# Antibody variants against a Streptomyces carrier domain-containing protein

Target sequence: MTVPTTPSPAPTAPSSPTSSVRPRAPRRTTPLSLDELRRDVGQAIGVPPEEIDGDAHLVHLGLGSLEAMLLVTRWRRQGIPVDFAALTGAPTLDAWHRHLGEAWAVRETGAA

Starting antibody, with heavy (HC) and light (LC) chains each numbered sequentially: VH: EVTLKESGPALVKPTQTLTLTCTFSGFSSSISRMGVGWIRQPPGKALEWLANIRGNNTKDYNPSLKNRLTISKDTSKNQVVLTMTNMDPVDTATYYCARVKFNIPTVWGQGTMVTVSS VL: DIQMTQSPSSLSASVGDRVTITCLASEDIDDELAWYQQKPGKAPKLLIYAAEHLASGVPSRFSGSGSGTDYTLTISSLQPEDFATYYCQQYYTTPATFGGGTKVEIK

Predicted complex (target, then binder):
Amino acid sequence: MTVPTTPSPAPTAPSSPTSSVRPRAPRRTTPLSLDELRRDVGQAIGVPPEEIDGDAHLVHLGLGSLEAMLLVTRWRRQGIPVDFAALTGAPTLDAWHRHLGEAWAVRETGAA
Amino acid sequence: EVTLKESGPALVKPTQTLTLTCTFSGFSSSISRMGVGWIRQPPGKALEWLANIRGNNTKDYNPSLKNRLTISKDTSKNQVVLTMTNMDPVDTATYYCARVKFNIPTVWGQGTMVTVSS
Amino acid sequence: DIQMTQSPSSLSASVGDRVTITCLASEDIDDELAWYQQKPGKAPKLLIYAAEHLASGVPSRFSGSGSGTDYTLTISSLQPEDFATYYCQQYYTTPATFGGGTKVEIK
Repeated sequence: MTVPTTPSPAPTAPSSPTSSVRPRAPRRTTPLSLDELRRDVGQAIGVPPEEIDGDAHLVHLGLGSLEAMLLVTRWRRQGIPVDFAALTGAPTLDAWHRHLGEAWAVRETGAA
Repeated sequence: EVTLKESGPALVKPTQTLTLTCTFSGFSSSISRMGVGWIRQPPGKALEWLANIRGNNTKDYNPSLKNRLTISKDTSKNQVVLTMTNMDPVDTATYYCARVKFNIPTVWGQGTMVTVSS
Repeated sequence: DIQMTQSPSSLSASVGDRVTITCLASEDIDDELAWYQQKPGKAPKLLIYAAEHLASGVPSRFSGSGSGTDYTLTISSLQPEDFATYYCQQYYTTPATFGGGTKVEIK
């Protein structure tokens, strides 16, 4: 019976990520927070999240239908069953946070 | 609406460094919050993505070329600059800049042809 | 890297024909696929994003479909101005990669 003379060094997590492959975001277990929403929208339109007020009109900040649809696609992959149409009425973070929360709640109750 | 125009040398010798500039103009044309990318197309061949610089200034490079590429913004001139070192005849292509949203080039410049030969 | 394979490489069709172009990804790209039209001497123009959504100003005769690894661009009634080369592009992982193109010629 052989006993190792040295402990195997555990691989240390990389100190910087590679950009060659981006893993798919895992499906969510919690609703999207307002802070997460602000970050997602800020990334989509190229605005620092802290500069986006909850009642600011996102179209005036640079949101177009392409950005909105891509955000919807991302959120649906994460398990939030939101439709693009639900977001077109009032394009603000506060309104979108409410709609995403409602979509999440339908998922949780299994209203289907 | 945003208009993009590439500028740079039409002819580069092997081993030289290529510098390309993308100049933005038109209504609401400030680039400080825009995502911008570079794509090239060798004659008769497929499009190849080179680099993006995002609205928040994070940068992504094609891994096969990353040690040769540098992308930057000069917001005072409303320009994005791509530098590519150690040019080779296989790098002969039309080079495009584009406005990028979610890694999708949505509005393209007209392109500039760069020939690499002795 | 994700390889994108388009077929056919070229086709000829008459005005009014239905045209179908296929794009195969080497792995699942979760509908993160765009289609572009490129006319000779011009830059590409975005047609479709997220596999099935038309970009602004694109005629409704263009449509996209598919999922997973298999995607299709359809032109329901070919028009003379649709003479072009068409490319697919995945944006699921870096590096973004393009298909080899499909040249559509009008008879």

All structures and binding effects described here are computer predictions, not laboratory measurements.

## LC Tyr91 to Asn, LC Thr93 to Ile

LC Tyr91 rests against target Leu70, and LC Thr93 grazes target Arg22. The design ranks worse than the start. It has no reliable placement, but losing an aromatic partner for leucine may matter.

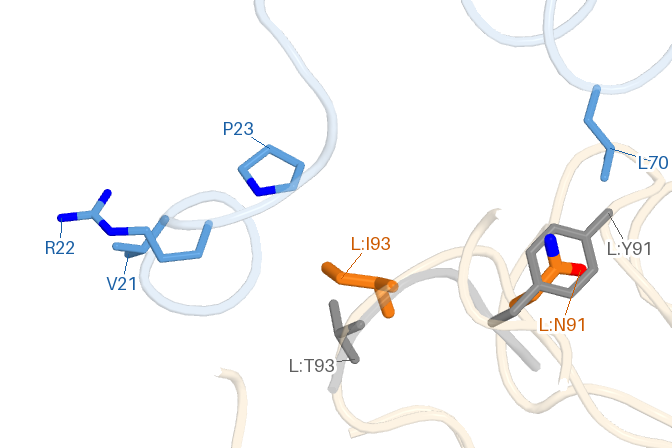
LC Tyr91 to Asn and Thr93 to Ile near target Arg22 and Leu70, with old side chains gray, new ones orange and target residues blue. Here and below, any dashes link polar atoms that lie close in one sampled model; the discussion ignores those that don't recur across predictions.

## HC Tyr61 to Phe, HC Phe102 to Leu

HC Tyr61 has no steady contact, whereas HC Phe102, in CDR-H3, meets target Ala44, Leu70, Leu71 and Arg74. Predicted binding is weaker. The new contacts are uncertain; leucine may fill this largely nonpolar site less fully.

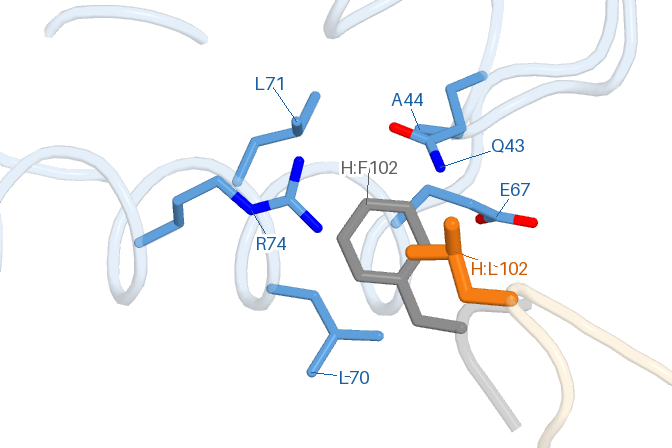
HC Phe102 to Leu among target Ala44, Leu70, Leu71 and Arg74.

## HC Asn103 to Ser, LC His53 to Asn

HC Asn103 lacks a consistent partner, while LC His53 lies against target Met69. The modelled interaction gets weaker, with no clear pose. Asparagine possibly offers methionine too little surface.

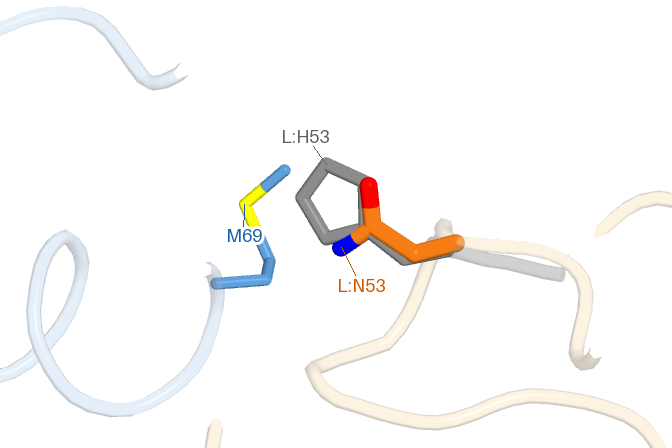
LC His53 to Asn by target Met69, overlaid on the earlier pose.

## HC Arg33 to Gly, HC Asp60 to Tyr

HC Arg33 leans on target loop residues Gly46 and Val47; HC Asp60 makes no regular contact. This pair ranks worse, and the model is too uncertain to show why.

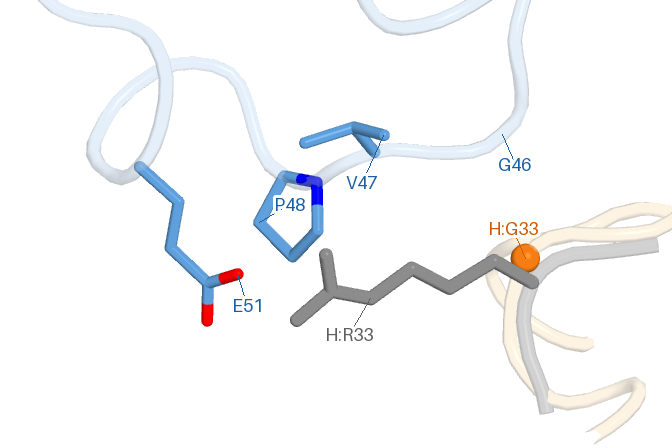
HC Arg33 to Gly near target Gly46 and Val47, overlaid on the earlier pose.

## LC His53 to Lys, LC Thr93 to Glu

The histidine contacts target Met69, and the threonine skims target Arg22. These mutations are predicted to destabilize the complex. Without a dependable pose, neither new charge can be blamed.

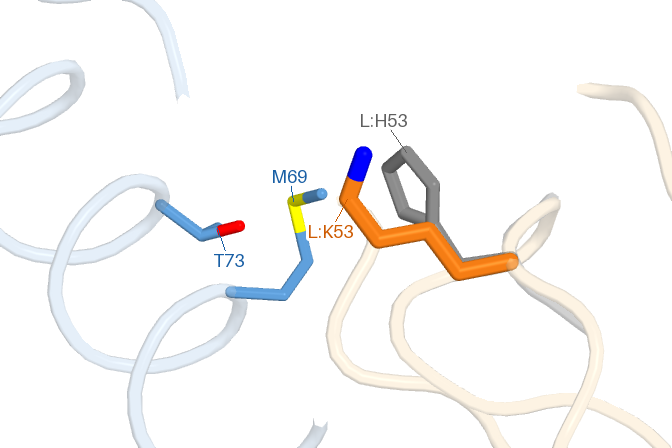
LC His53 to Lys near target Met69 and Thr73, overlaid on the earlier pose.

## HC Asn103 to Ser, LC Thr94 to Leu

HC Asn103 has no steady partner, and LC Thr94 only brushes target Ser19 and Ser20. Predicted binding weakens, which these sparse contacts do not explain.

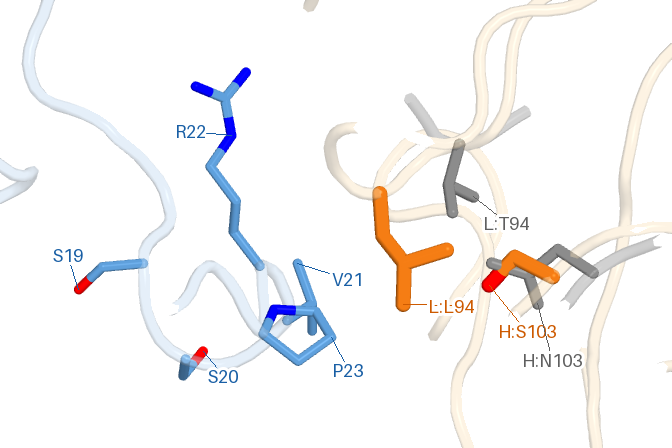
HC Asn103 to Ser and LC Thr94 to Leu, with target Ser19 through Pro23.

## HC Thr106 to Pro, LC Ala50 to Ile

HC Thr106 lightly touches target Leu66, as LC Ala50 does target Leu70 and Thr73. The design ranks worse. Its geometry is unresolved, so backbone strain or crowding remains conjecture.

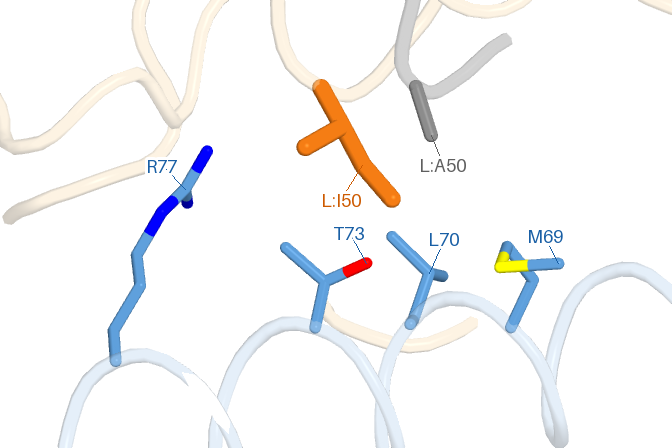
LC Ala50 to Ile near target Met69, Leu70 and Thr73.

## LC Asp30 to Tyr, LC Glu32 to Trp

Both CDR-L1 acids meet target Arg77, the glutamate through a salt bridge. The modelled interaction weakens. No trustworthy pose emerges, but lost charge pairing is a plausible cause.

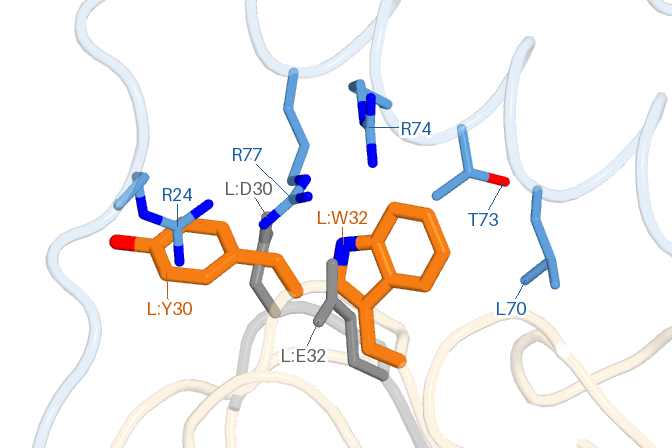
LC Asp30 to Tyr and Glu32 to Trp near target Arg74 and Arg77, overlaid on the earlier pose.

## HC Arg33 to Lys, LC Asp30 to Ser

The arginine touches target Gly46 and Val47, and the aspartate target Arg77. The design ranks worse, leaving the start as the best design so far. Placement is uncertain, though removing an acid beside target Arg77 may cost attraction.

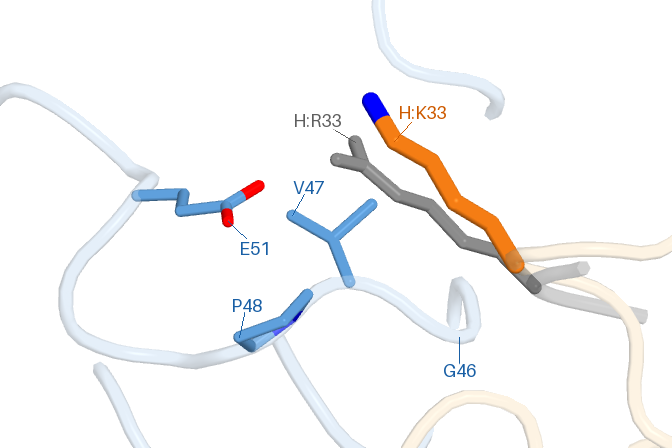
HC Arg33 to Lys near target Gly46 and Val47.

## HC Ile104 to Leu, LC Tyr49 to Gly

HC Ile104 contacts target Leu70, while the framework residue LC Tyr49 covers target Leu66, Met69 and Leu70. Predicted binding is far stronger, and both mutations are carried forward.

The antibody shifts. HC Leu104 keeps the Leu70 contact, while LC Gly49 scarcely reaches target Leu66 and HC Lys101 leaves it. LC Ala50 now meets target Met69, LC His53 hydrogen-bonds to target Ser65, and HC Phe102 reaches target Gln43. Removing the bulky ring may let neighbouring loops settle against the helices, although neither mutation is tested alone.

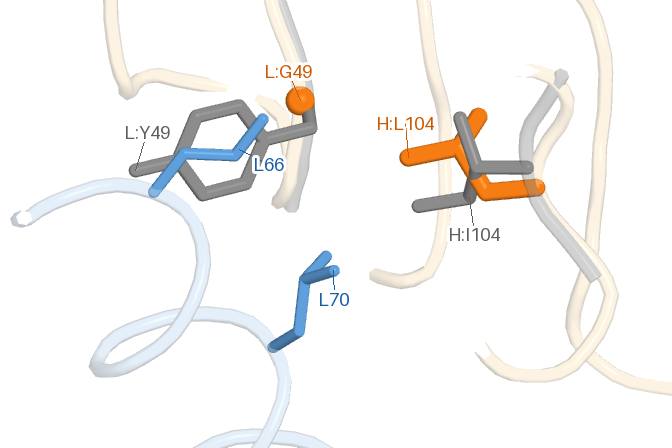
HC Ile104 to Leu and LC Tyr49 to Gly by target Leu66 and Leu70, with the old binder overlaid on the new pose.

## HC Arg33 to Gly, LC Thr93 to Glu

In the shifted complex, HC Arg33 rests on target Pro48, and LC Thr93 has no steady contact. The design ranks better and becomes the best design so far.

HC Gly33 skims target Gly42, Gly46, Val47 and Pro48, and LC Glu93 just reaches target Arg22. HC Arg54 gains a hydrogen bond to target Gln43, and HC Lys101 meets target Ala44. Less bulk may allow a closer approach, and the acid may attract the arginine. Both mutations appeared in earlier losing pairs, so their value may depend on the accompanying residues.

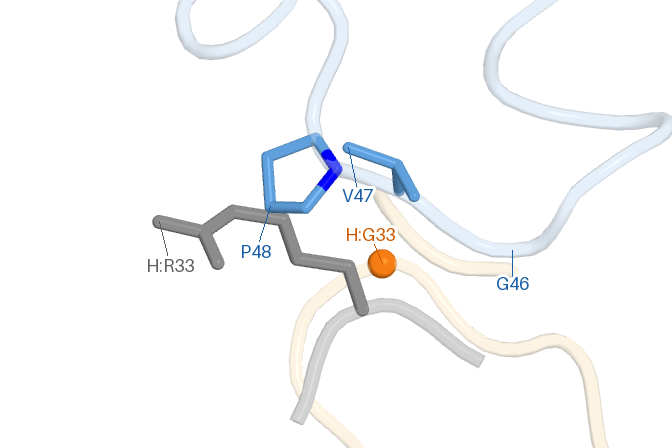
HC Arg33 to Gly by target Gly46, Val47 and Pro48, with the old binder overlaid on the new pose.

## HC Met34 to Thr, LC Glu32 to Tyr

HC Met34 grazes target Gly46, and LC Glu32 now forms salt bridges with target Arg74 and Arg77. The modelled interaction gets far weaker.

HC Thr34 and LC Tyr32 hydrogen-bond to the backbone of target Gly46 and Thr73, respectively, and the ring lies against target Thr73 and Arg77. However, the pose moves, and both salt bridges disappear along with the HC Arg54 bond. Neutral contacts apparently cannot replace that charge pairing.

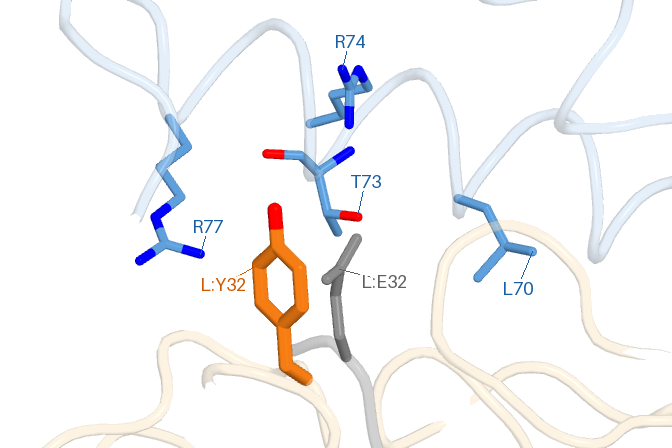
LC Glu32 to Tyr near target Thr73, Arg74 and Arg77.

## HC Phe102 to Tyr, LC Tyr92 to His

HC Phe102 sits among target Gln43, Ala44, Leu70, Leu71 and Arg74. LC Tyr92 hydrogen-bonds to target Ala25's backbone and, through its own backbone, to target Arg77. The design ranks worse than the best design so far.

HC Tyr102 keeps the packing and adds a hydrogen bond to target Asp40's backbone. LC His92 trades the Ala25 bond for another to target Arg77. That trade, or the cost of burying a hydroxyl, may be responsible.

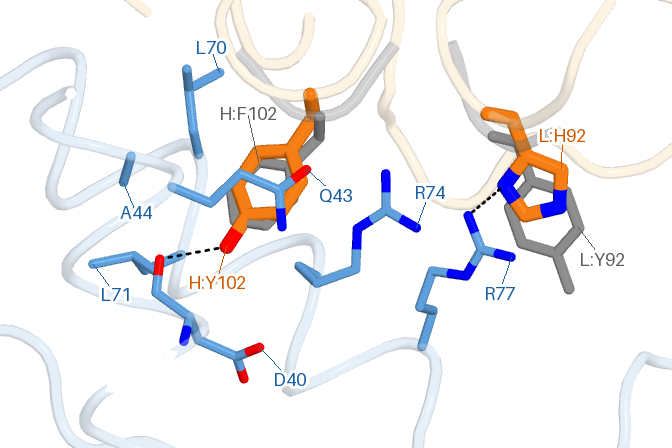
HC Phe102 to Tyr and LC Tyr92 to His near target Asp40, Leu70 and Arg77.

## HC Phe102 to Asn, LC Ala50 to Pro

The phenylalanine spans the site around target Ala44 and Leu71, and the alanine touches target Met69. These mutations are predicted to destabilize the complex greatly.

In an altered pose, HC Asn102 only hydrogen-bonds to target Gln43, and HC Arg54 and Lys101 lose contacts. LC Pro50 meets target Leu66, Met69 and Leu70, but losing the aromatic ring probably outweighs this.

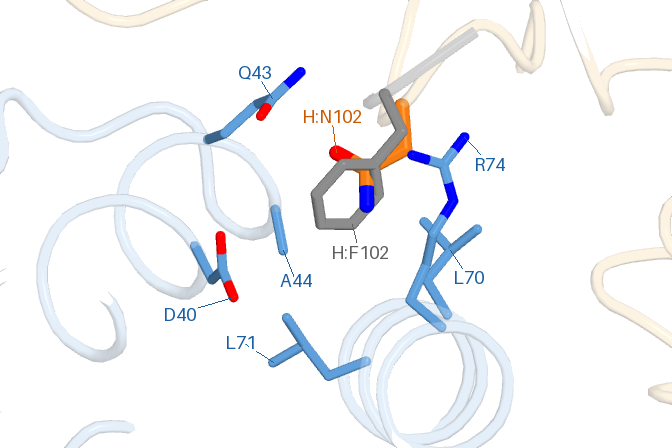
HC Phe102 to Asn among target Gln43, Ala44, Leu70 and Leu71.

## HC Lys101 to Ile, LC His53 to Trp

HC Lys101 forms a salt bridge with target Glu67 and touches target Ala44 and Leu70. LC His53 contacts target Ser65, Leu66 and Met69. Predicted binding is about the same, and neither mutation is kept.

HC Ile101 retains the nonpolar contacts without the salt bridge. LC Trp53 preserves the histidine's contacts and adds target Phe84. Gains and losses here and nearby may cancel.

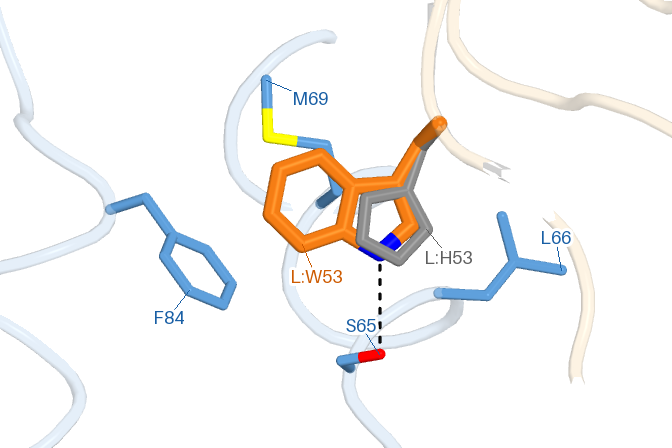
LC His53 to Trp near target Ser65, Leu66, Met69 and Phe84.

## What the target wants

The best design overall combines HC Arg33 to Gly, HC Ile104 to Leu, LC Tyr49 to Gly and LC Thr93 to Glu. It ranks far better than the start, with a confidently modelled interface.

Final sequence: VH: EVTLKESGPALVKPTQTLTLTCTFSGFSSSISGMGVGWIRQPPGKALEWLANIRGNNTKDYNPSLKNRLTISKDTSKNQVVLTMTNMDPVDTATYYCARVKFNLPTVWGQGTMVTVSS VL: DIQMTQSPSSLSASVGDRVTITCLASEDIDDELAWYQQKPGKAPKLLIGAAEHLASGVPSRFSGSGSGTDYTLTISSLQPEDFATYYCQQYYETPATFGGGTKVEIK

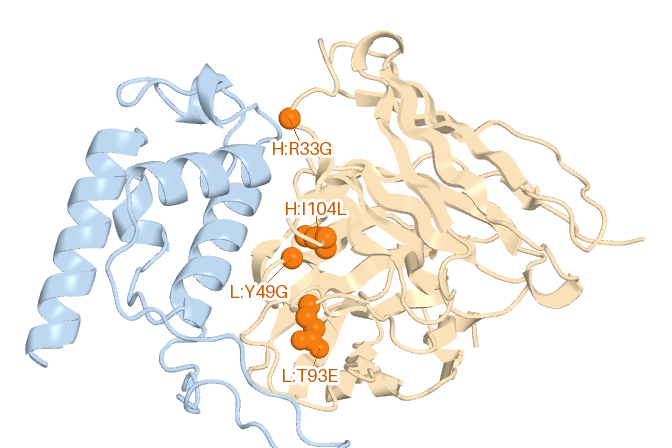
The final complex, with the target pale blue, the binder pale orange and mutated side chains as orange spheres.

The predictions favor a nonpolar centre, with phenylalanine at HC 102 between the target helices and HC Leu104 and LC Tyr91 against target Leu70. Around it, they favor acids at LC 30 and 32 facing target Arg24, Arg74 and Arg77, and hydrogen bonds from HC Arg54, LC His53 and LC Tyr92. HC Lys101 pairs with target Glu67 but may be replaceable.

Glycine at HC 33 and LC 49 is favored alongside the partner mutations. Judging from paired changes, avoid a smaller or more polar residue at HC 102 and the loss of the LC 32 acid, even when new hydrogen bonds appear in exchange.